# A nanobody against phosphoribosylanthranilate isomerase

A phenylalanine near the end of the chain, flanked by an aspartate and a lysine, marks this site on a bacterial N-(5'-phosphoribosyl)anthranilate isomerase, an enzyme of tryptophan biosynthesis. The binder is a nanobody, numbered sequentially along its chain rather than by an antibody scheme. All structures and outcomes here are computed predictions, with no assay behind them.

Target: MVKVKICGITNLEDALFCAKEGADYIGVITYPKSPRYTSKEKRLEIIKALEGLNVKKVAVVVNEPYEFIKELLDEGFDLIQLHGDEDIELGKRVGLDKVIKVFRVKEEIPKVGEWEKAYAILLDTFSKEAYGGTGKTFNWEIAKKLVEEGHKVFLSGGLNPENVKEGIEFVKPYGVDVSSGVEKEKGKKDFKKVREFIKRTKSE

Starting design: QVQLQESGGGLVQAGGSLRLSCAASGNIERYFLVGWYRQAPGKEREFVAGIILGKPYYADSVKGRFTISRDNAKNTVYLQMNSLKPEDTAVYYCAALDDRRSEDYWGQGTQVTVSS

Structure prediction before any mutation:
């Protein structure tokens, strides 16, 4: 069954709602320039609220030093999403089994081989030039090839309740990742869109 | 659709207490969240305390000082605010978040002002 990751969680009520509806992962962004940035105070509230629930907590970082990542793990995050230009040596130091490494798909198959032992890779298939039709088909073809090569893949980039089932059927990923596509405004989730996204991901 | 009416705000000296009430026009048990948010001038509205899926939750800034409770027979939610600080000064809004209709319901707000 395809896994669901809801990213950009900024508050405990959205975290609890996503967990209630059956999200497998929730993502918290620690990069201050993100419109979905979540302060230390709020991320600690989220971690505590989710304690004992069947959901993995993912901290999203952009080019942070190991010491900051270690702090996030000590706070109770289960996984670290490396969303910048982080090298494999940082991933090994964190522990590859705790790492999700992000690659942006840009008409070429990214070289993901050093990250084979990571918990997963996340493929951002967003295309600025070809929203919808052309970009959807080409970038999803690249994601499909990496899945066929045996990689554990989160499909990401522009997903929403209307397109997620098509993406799953074509790519056959380990999971799907969504942020803005289930929001009512930046940093606030829309409960109906979240429920529908999860329902369409989990249905046969 | 629930209507929410706050009361109990006012001016209080630092270290003092206030009790806010939120009277609802209908059954408050059905909502995903019933609780309190606040908005200080020039700041975004922030979560204060809520009953979410039957359990109380608190923002760290108020934990230990504020207590949320509800009276289901009266369809009323209360916020007991103790050891008030000037930084608690804000308009306090009662909220009900309906997960089934994906709608948020808000009261008009009640001003709380904490003087030094």
């Amino acid at each position: 069954m395809v896994k669901v990751k809801i990213c950009g969680i900024t508050n405990l009520e959205d975290a609890l709602f996503c967990a209630k509806e059956g999200a497998d992962y929730i993502g918290v962004i620690t990069y201050p320039k993100s419109p979905r940035y979540t302060s230390k105070e709020k991320r600690l509230e989220i971690i505590k609220a989710l304690e004992g629930l069947n959901v993995k907590k993912v901290a999203v970082v952009v080019n942070e030093p190991y010491e900051f990542i270690k702090e996030l793990l000590d706070e109770g995050f289960d996984l670290i999403q490396l969303h910048g230009d982080e090298d494999i040596e940082l991933g090994k130091r964190v522990g590859l089994d705790k790492v999700i490494k992000v690659f942006r798909v840009k008409e070429e198959i990214p070289k993901v081989g050093e990250w084979e032992k990571a918990y997963a890779i996340l493929l951002d298939t967003f295309s600025k030039e070809a929203y919808g039709g052309t970009g959807k088909t080409f970038n999803w073809e690249i994601a499909k090839k990496l899945v066929e090569e045996g990689h554990k893949v989160f499909l990401s980039g522009g997903l929403n309740p209307e397109n997620v089932k098509e993406g799953i059927e074509f790519v056959k990923p380990y999971g799907v990742d969504v942020s803005s596509g289930v929001e009512k405004e930046k940093g606030k989730k829309d409960f109906k869109k979240v429920r529908e996204f999860i329902k369409r991901t989990k249905s046969e | 659709q629930v209507q929410l009416q706050e009361s109990g705000g006012g001016l209080v000296q630092a270290g003092g207490s206030l009790r806010l009430s939120c009277a609802a026009s209908g059954n408050i048990e059905r909502y995903f969240l019933v609780g309190w948010y606040r908005q200080a001038p020039g700041k975004e509205r922030e979560f204060v305390a809520g009953i979410i899926l039957g359990k109380p939750y608190y923002a760290d800034s108020v934990k230990g000082r504020f207590t949320i409770s509800r009276d289901n027979a009266k369809n009323t939610v209360y916020l007991q605010m103790n050891s008030l600080k000037p930084e608690d000064t804000a308009v306090y809004y009662c909220a009900a978040l309906d997960d089934r209709r994906s709608e948020d319901y808000w009261g008009q707000g009640t001003q709380v002002t904490v003087s030094s």

That phenylalanine is the target's F191. With L12, L16 and F17 it forms a nonpolar, helical surface among charged residues such as E13, K20, K184, K192 and R195. Each trial makes one swap in the running best, initially the starting design, and a swap is carried forward only where stated.

## CDR3 beside the target's K20 and R195

Trial 1 is D99F. The binder's D99 forms salt bridges with target K20 and R195, makes a backbone hydrogen bond to R195 and packs on F17, with the like-charged E21 nearby. The predicted reading is a large loss in affinity. No reliable pose emerges, probably because a neutral ring cannot pair with the two positive side chains.

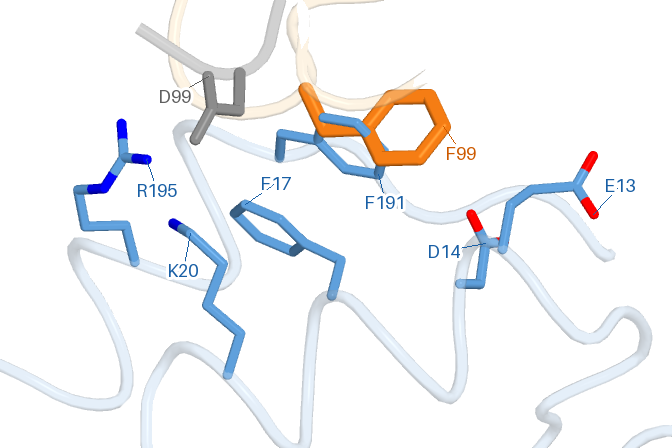
D99F overlaid on the earlier pose near target F17, K20 and R195, with the old side chain gray, the new one orange and target residues blue. Here and below, any dashes link polar atoms that lie close in one sampled model; the discussion ignores those that don't recur across predictions.

Trial 2, D99E, lengthens the same bridging side chain by one carbon. With this swap, looser binding is expected. E99 keeps both salt bridges and the other contacts, so these do not explain the drop. Perhaps the longer chain pays more to hold the same geometry.

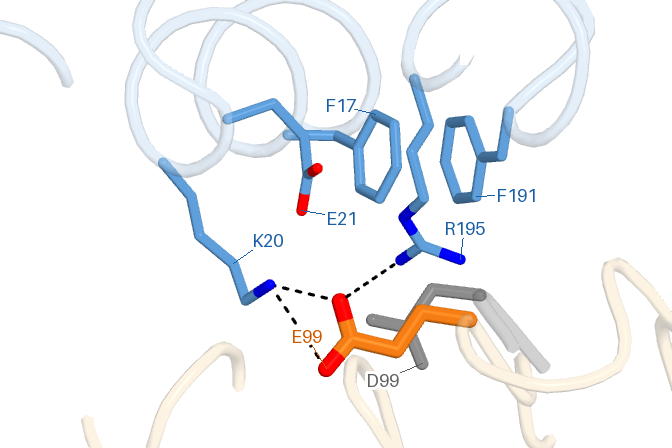
D99E with target F17, K20, E21, F191 and R195.

Trial 3 is R100Y, at a CDR3 residue that only grazes target R195. The computed outcome, against the running best, is a large loss. The variant has no dependable pose, and so marginal an original contact does not account for that.

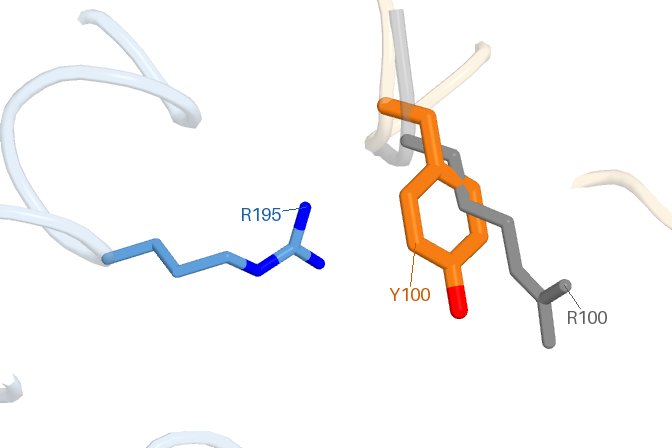
R100Y beside target R195.

Trial 4, D99P, replaces the aspartate between target K20 and R195 with proline. The variant's predicted affinity falls sharply. Its placement on the target is uncertain. Proline removes the charge and restricts the backbone, and either could unsettle the loop.

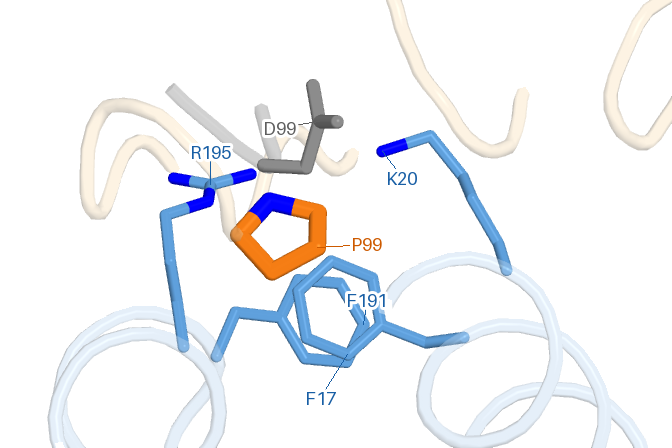
D99P overlaid on the earlier pose, with target F17, K20, F191 and R195.

## CDR3 and CDR1 around the target's E13

Trial 5 is D104W, late in CDR3, where the aspartate forms a salt bridge with target K184. Applied to the running best, it favors binding in the model and is carried forward. W104 gives up the bridge and packs on target E13. The binder's I52 also reaches target L12, its S102 moves a hydrogen bond from the backbone of target K192 to that of F191, and its D60 stops packing on target E45. A broad ring against a glutamate's carbon chain may be worth more than an ion pair competing with water.

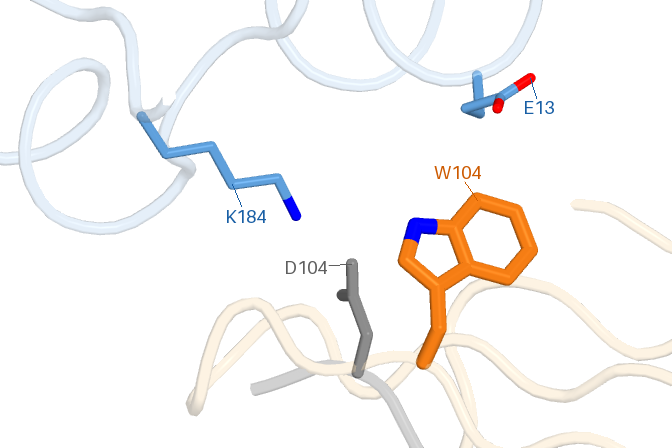
D104W with target E13 and K184.

Trial 6 is F32W in CDR1. The binder's F32 sits centrally, touching target E13, L16, F17, K20 and F191. The forecast is a large loss in affinity. W32 keeps these contacts except K20, while the binder's D99 loses its bridge to K20 and its I52 leaves target L12. The site seems closely fitted to a phenyl ring, so extra bulk disturbs the neighbors.

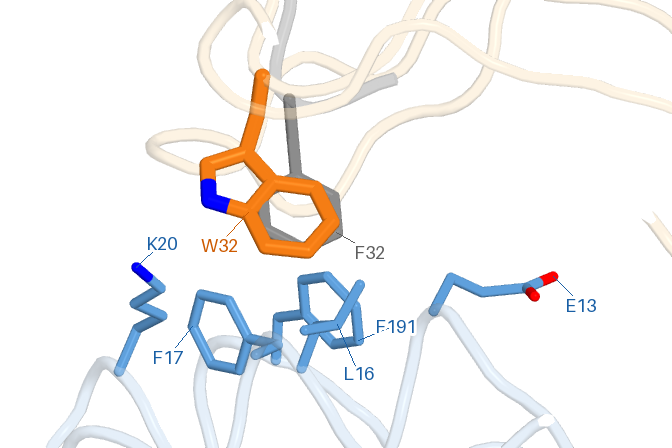
F32W among target E13, L16, F17, K20 and F191.

## The CDR3 tip near the target's K192

Trial 7 repeats R100Y, now with W104 present and R100 brushing target K192 and R195. Binding is expected to hold about steady. Y100 brushes the same residues, and the running best stays as it is. The contacts do not explain the contrast with trial 3, a reminder that a swap's outcome can depend on its background.

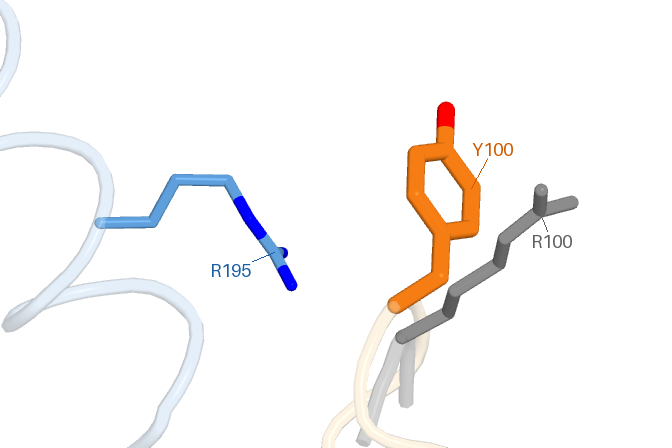
R100Y in the W104 design, beside target R195.

Trial 8, R101E, reverses the charge of a binder residue in glancing contact with target K192. Relative to the running best, the predicted outcome is a gain, and E101 is kept. It forms a salt bridge with K192. The likely benefit is that an attraction replaces two positive charges lying near each other.

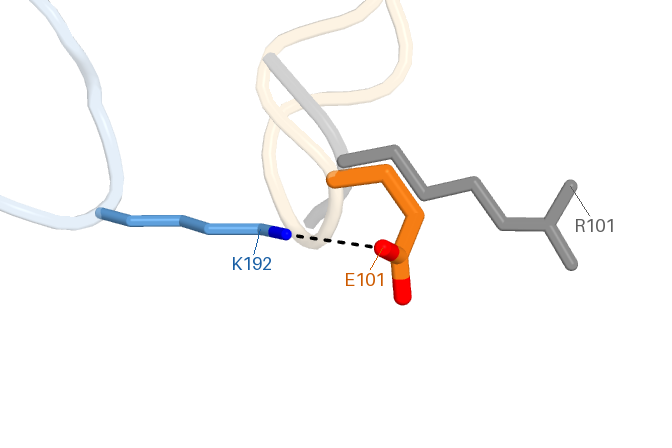
R101E with target K192.

Trial 9, E101D, shortens the side chain that now pairs with target K192. The variant's modelled affinity decreases greatly. D101 scarcely reaches the lysine, and the bridge is gone. Although some new contacts form, the binder's F32 and L97 leave target E13 and its D99 leaves target F17. Charge alone appears insufficient without the reach to deliver it.

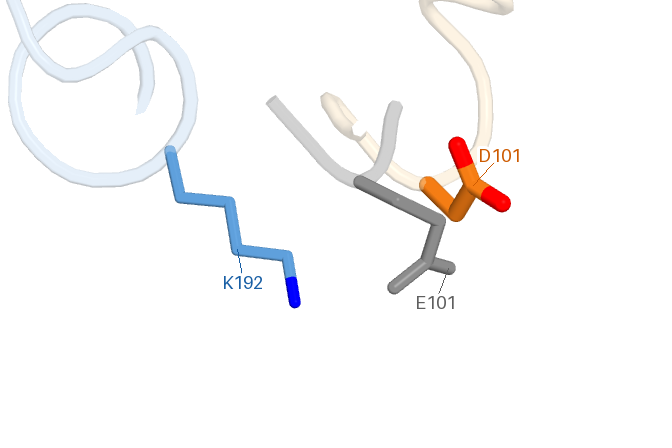
E101D with target K192.

## Around the target's F191

Trial 10, F32N, puts a small amide in place of the binder ring that spans target E13, L16, F17, K20 and F191. In the prediction, it strongly disfavors binding. No trustworthy pose is found. Asparagine presumably cannot cover this largely nonpolar patch, which again suggests a close fit to phenylalanine.

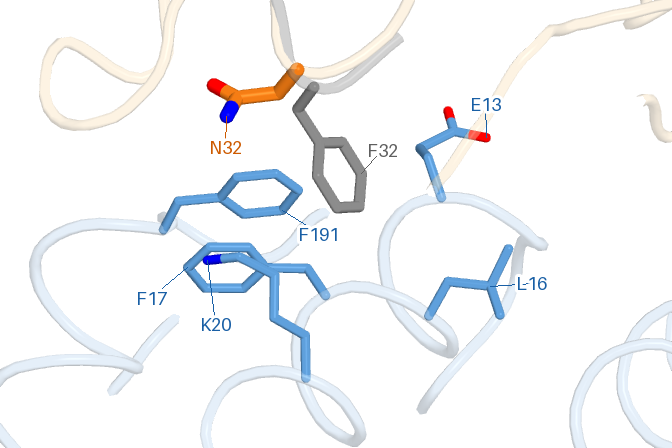
F32N overlaid on the earlier pose, with target E13, L16, F17, K20 and F191.

Trial 11 is D99W. The binder's D99 still bridges target K20 and R195, and now packs on both F17 and F191. The predicted verdict is a steep loss in affinity. The complex cannot be placed with confidence. Despite the aromatic neighbors, all the swaps here point to a need for a short, negatively charged side chain.

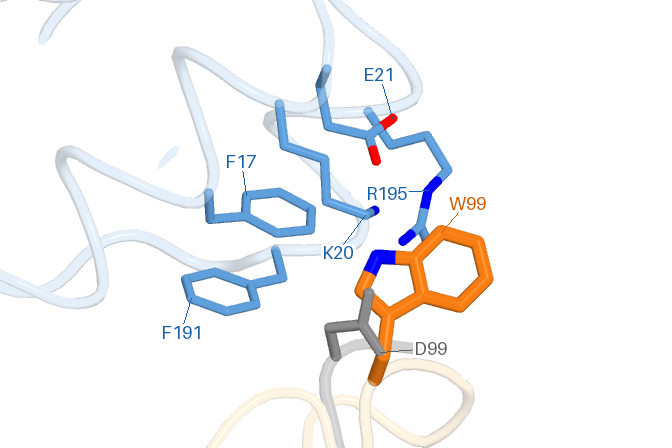
D99W overlaid on the earlier pose, with target F17, K20, E21, F191 and R195.

Trial 12 is S102D. This CDR3 serine packs on target F191 and hydrogen-bonds to its backbone. With aspartate introduced, predicted binding stays about level, and serine is retained. D102 preserves both contacts and adds a salt bridge with target K184, but it also lies near target D190. The attraction and repulsion may roughly cancel.

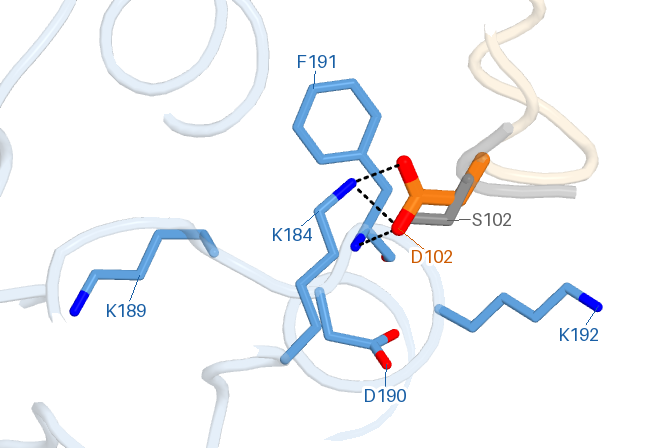
S102D with target K184, D190, F191 and K192.

## CDR2 and CDR1 along the helix bearing L16

Trial 13 is L53W in the binder's CDR2, where the leucine rests on target K20. Compared with the running best, the computed result is a gain, and W53 is carried forward. It too packs on K20, while the binder's Y37 loses its hydrogen bond to target E13. No new partner explains the improvement, though an indole may cover the lysine's long chain better and can attract its positive charge.

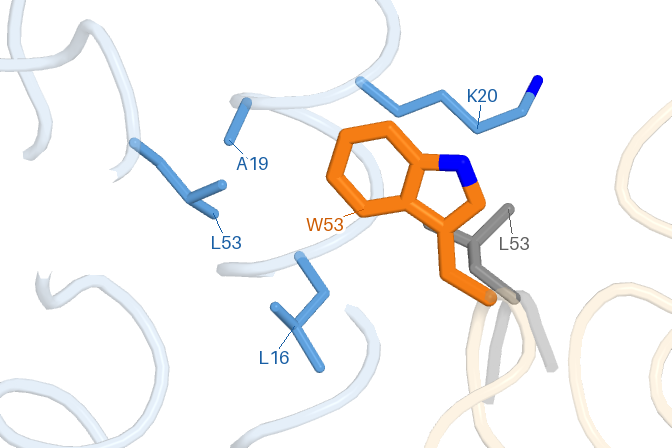
The binder's L53W with the target's L16, A19, K20 and its own L53.

Trial 14 is L33F, at a CDR1 residue that hardly touches target E13. Affinity is predicted to drop markedly. F33 packs on target L16 and the pose shifts. The binder's Y37 regains E13, but its F32 leaves target E13, F17 and F191 and meets the target's L53. The new ring apparently makes its contact at the expense of its central neighbor.

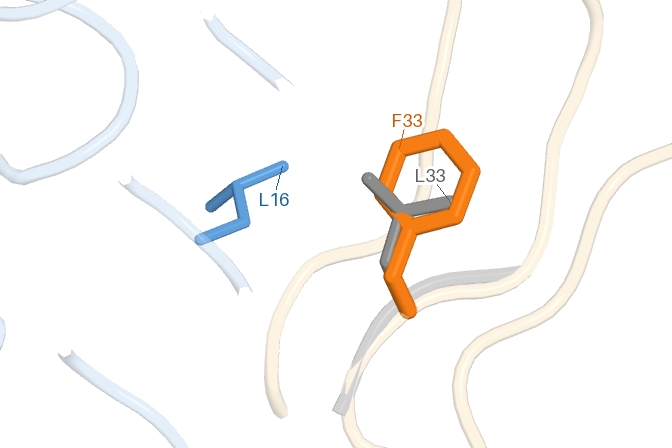
L33F beside target L16, with the old binder laid onto the new pose.

Trial 15 is Y57M. This CDR2 tyrosine lies across target L12, L16 and A49. Made in the running best, the swap is computed to disfavor binding. M57 holds L16 and A49 but loses L12, and the binder's Y37 regains its hydrogen bond to target E13. A narrow, flexible chain probably covers the patch less well than a flat ring.

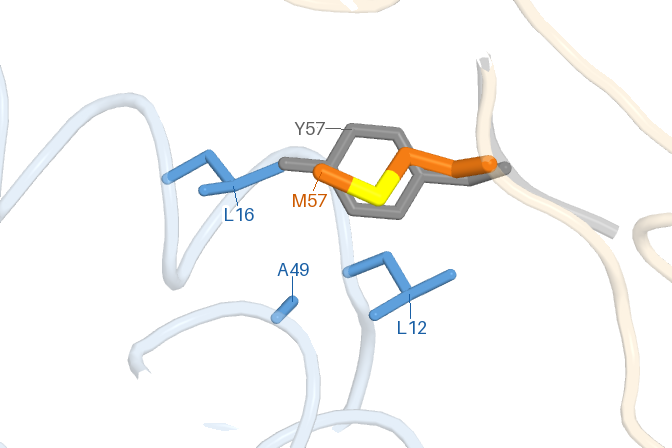
Y57M with target L12, L16 and A49.

Trial 16 is I52T, also in CDR2, where the isoleucine packs on target L16. The expectation is a large loss in affinity. T52 makes only faint contact with L16. The binder's F32 leaves target E13 and its D99 loses the backbone hydrogen bond to target R195, although the Y37 hydrogen bond returns. The smaller, more polar residue likely loosens packing that supports the other loops.

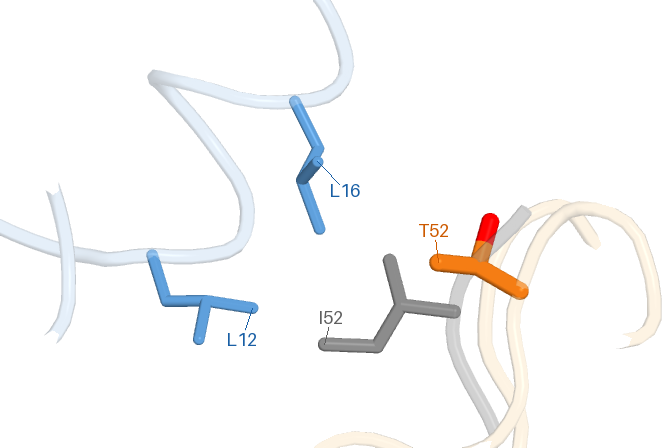
I52T with target L12 and L16.

## The base of CDR3

Trial 17 is L97N. The binder's L97 packs between target E13 and F191. With asparagine there, much looser binding is predicted. N97 retains only F191, the binder's F32 leaves target E13, and its D99 stops packing on target F17 and F191. A few contacts appear elsewhere, including the Y37 hydrogen bond, but a polar amide seems a poor support for this nonpolar cluster.

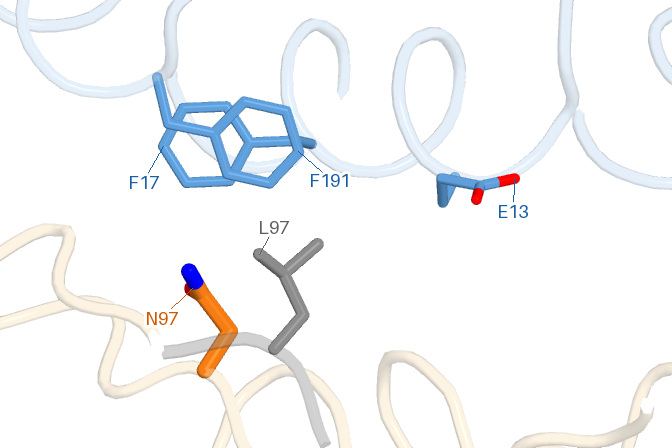
L97N with target E13, F17 and F191.

## What the target asks of a binder

The best design overall carries L53W, R101E and D104W. It is predicted to bind far better than the starting design, with a confidently modelled interface.

Final design: QVQLQESGGGLVQAGGSLRLSCAASGNIERYFLVGWYRQAPGKEREFVAGIIWGKPYYADSVKGRFTISRDNAKNTVYLQMNSLKPEDTAVYYCAALDDRESEWYWGQGTQVTVSS

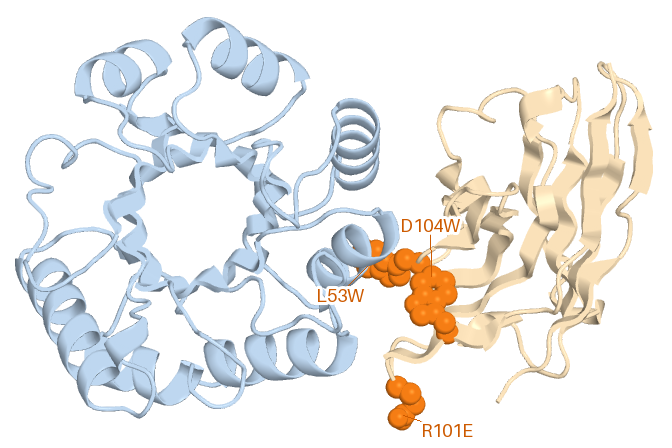
The final complex, with the target pale blue, the binder pale orange and the side chains that differ from the start as orange spheres.

The predictions favor a closely fitted nonpolar center. The binder's F32 covers target L16, F17 and F191, and neither a larger ring nor a small amide substitutes for it. Around it, they favor the binder's I52 on target L16, its Y57 across target L12, L16 and A49, and its L97 against target E13 and F191.

Charged partners need the proper length. The predictions favor aspartate at binder position 99, between target K20 and R195, and glutamate at 101, near target K192, although that last bridge does not appear among the final model's contacts. Other charged target residues serve as packing surfaces, with tryptophan favored at binder position 53 against K20 and at 104 against E13. Binder position 102 accepts serine or aspartate, while tolerance at 100 varies with the background.

The changes to avoid are added bulk at binder positions 32 and 33, small polar residues at 32, 52 and 97, a thinner side chain at 57, and loss of the short acid at 99. A new salt bridge or hydrogen bond offers little predicted benefit if it brings like charges together or comes at the cost of the central packing.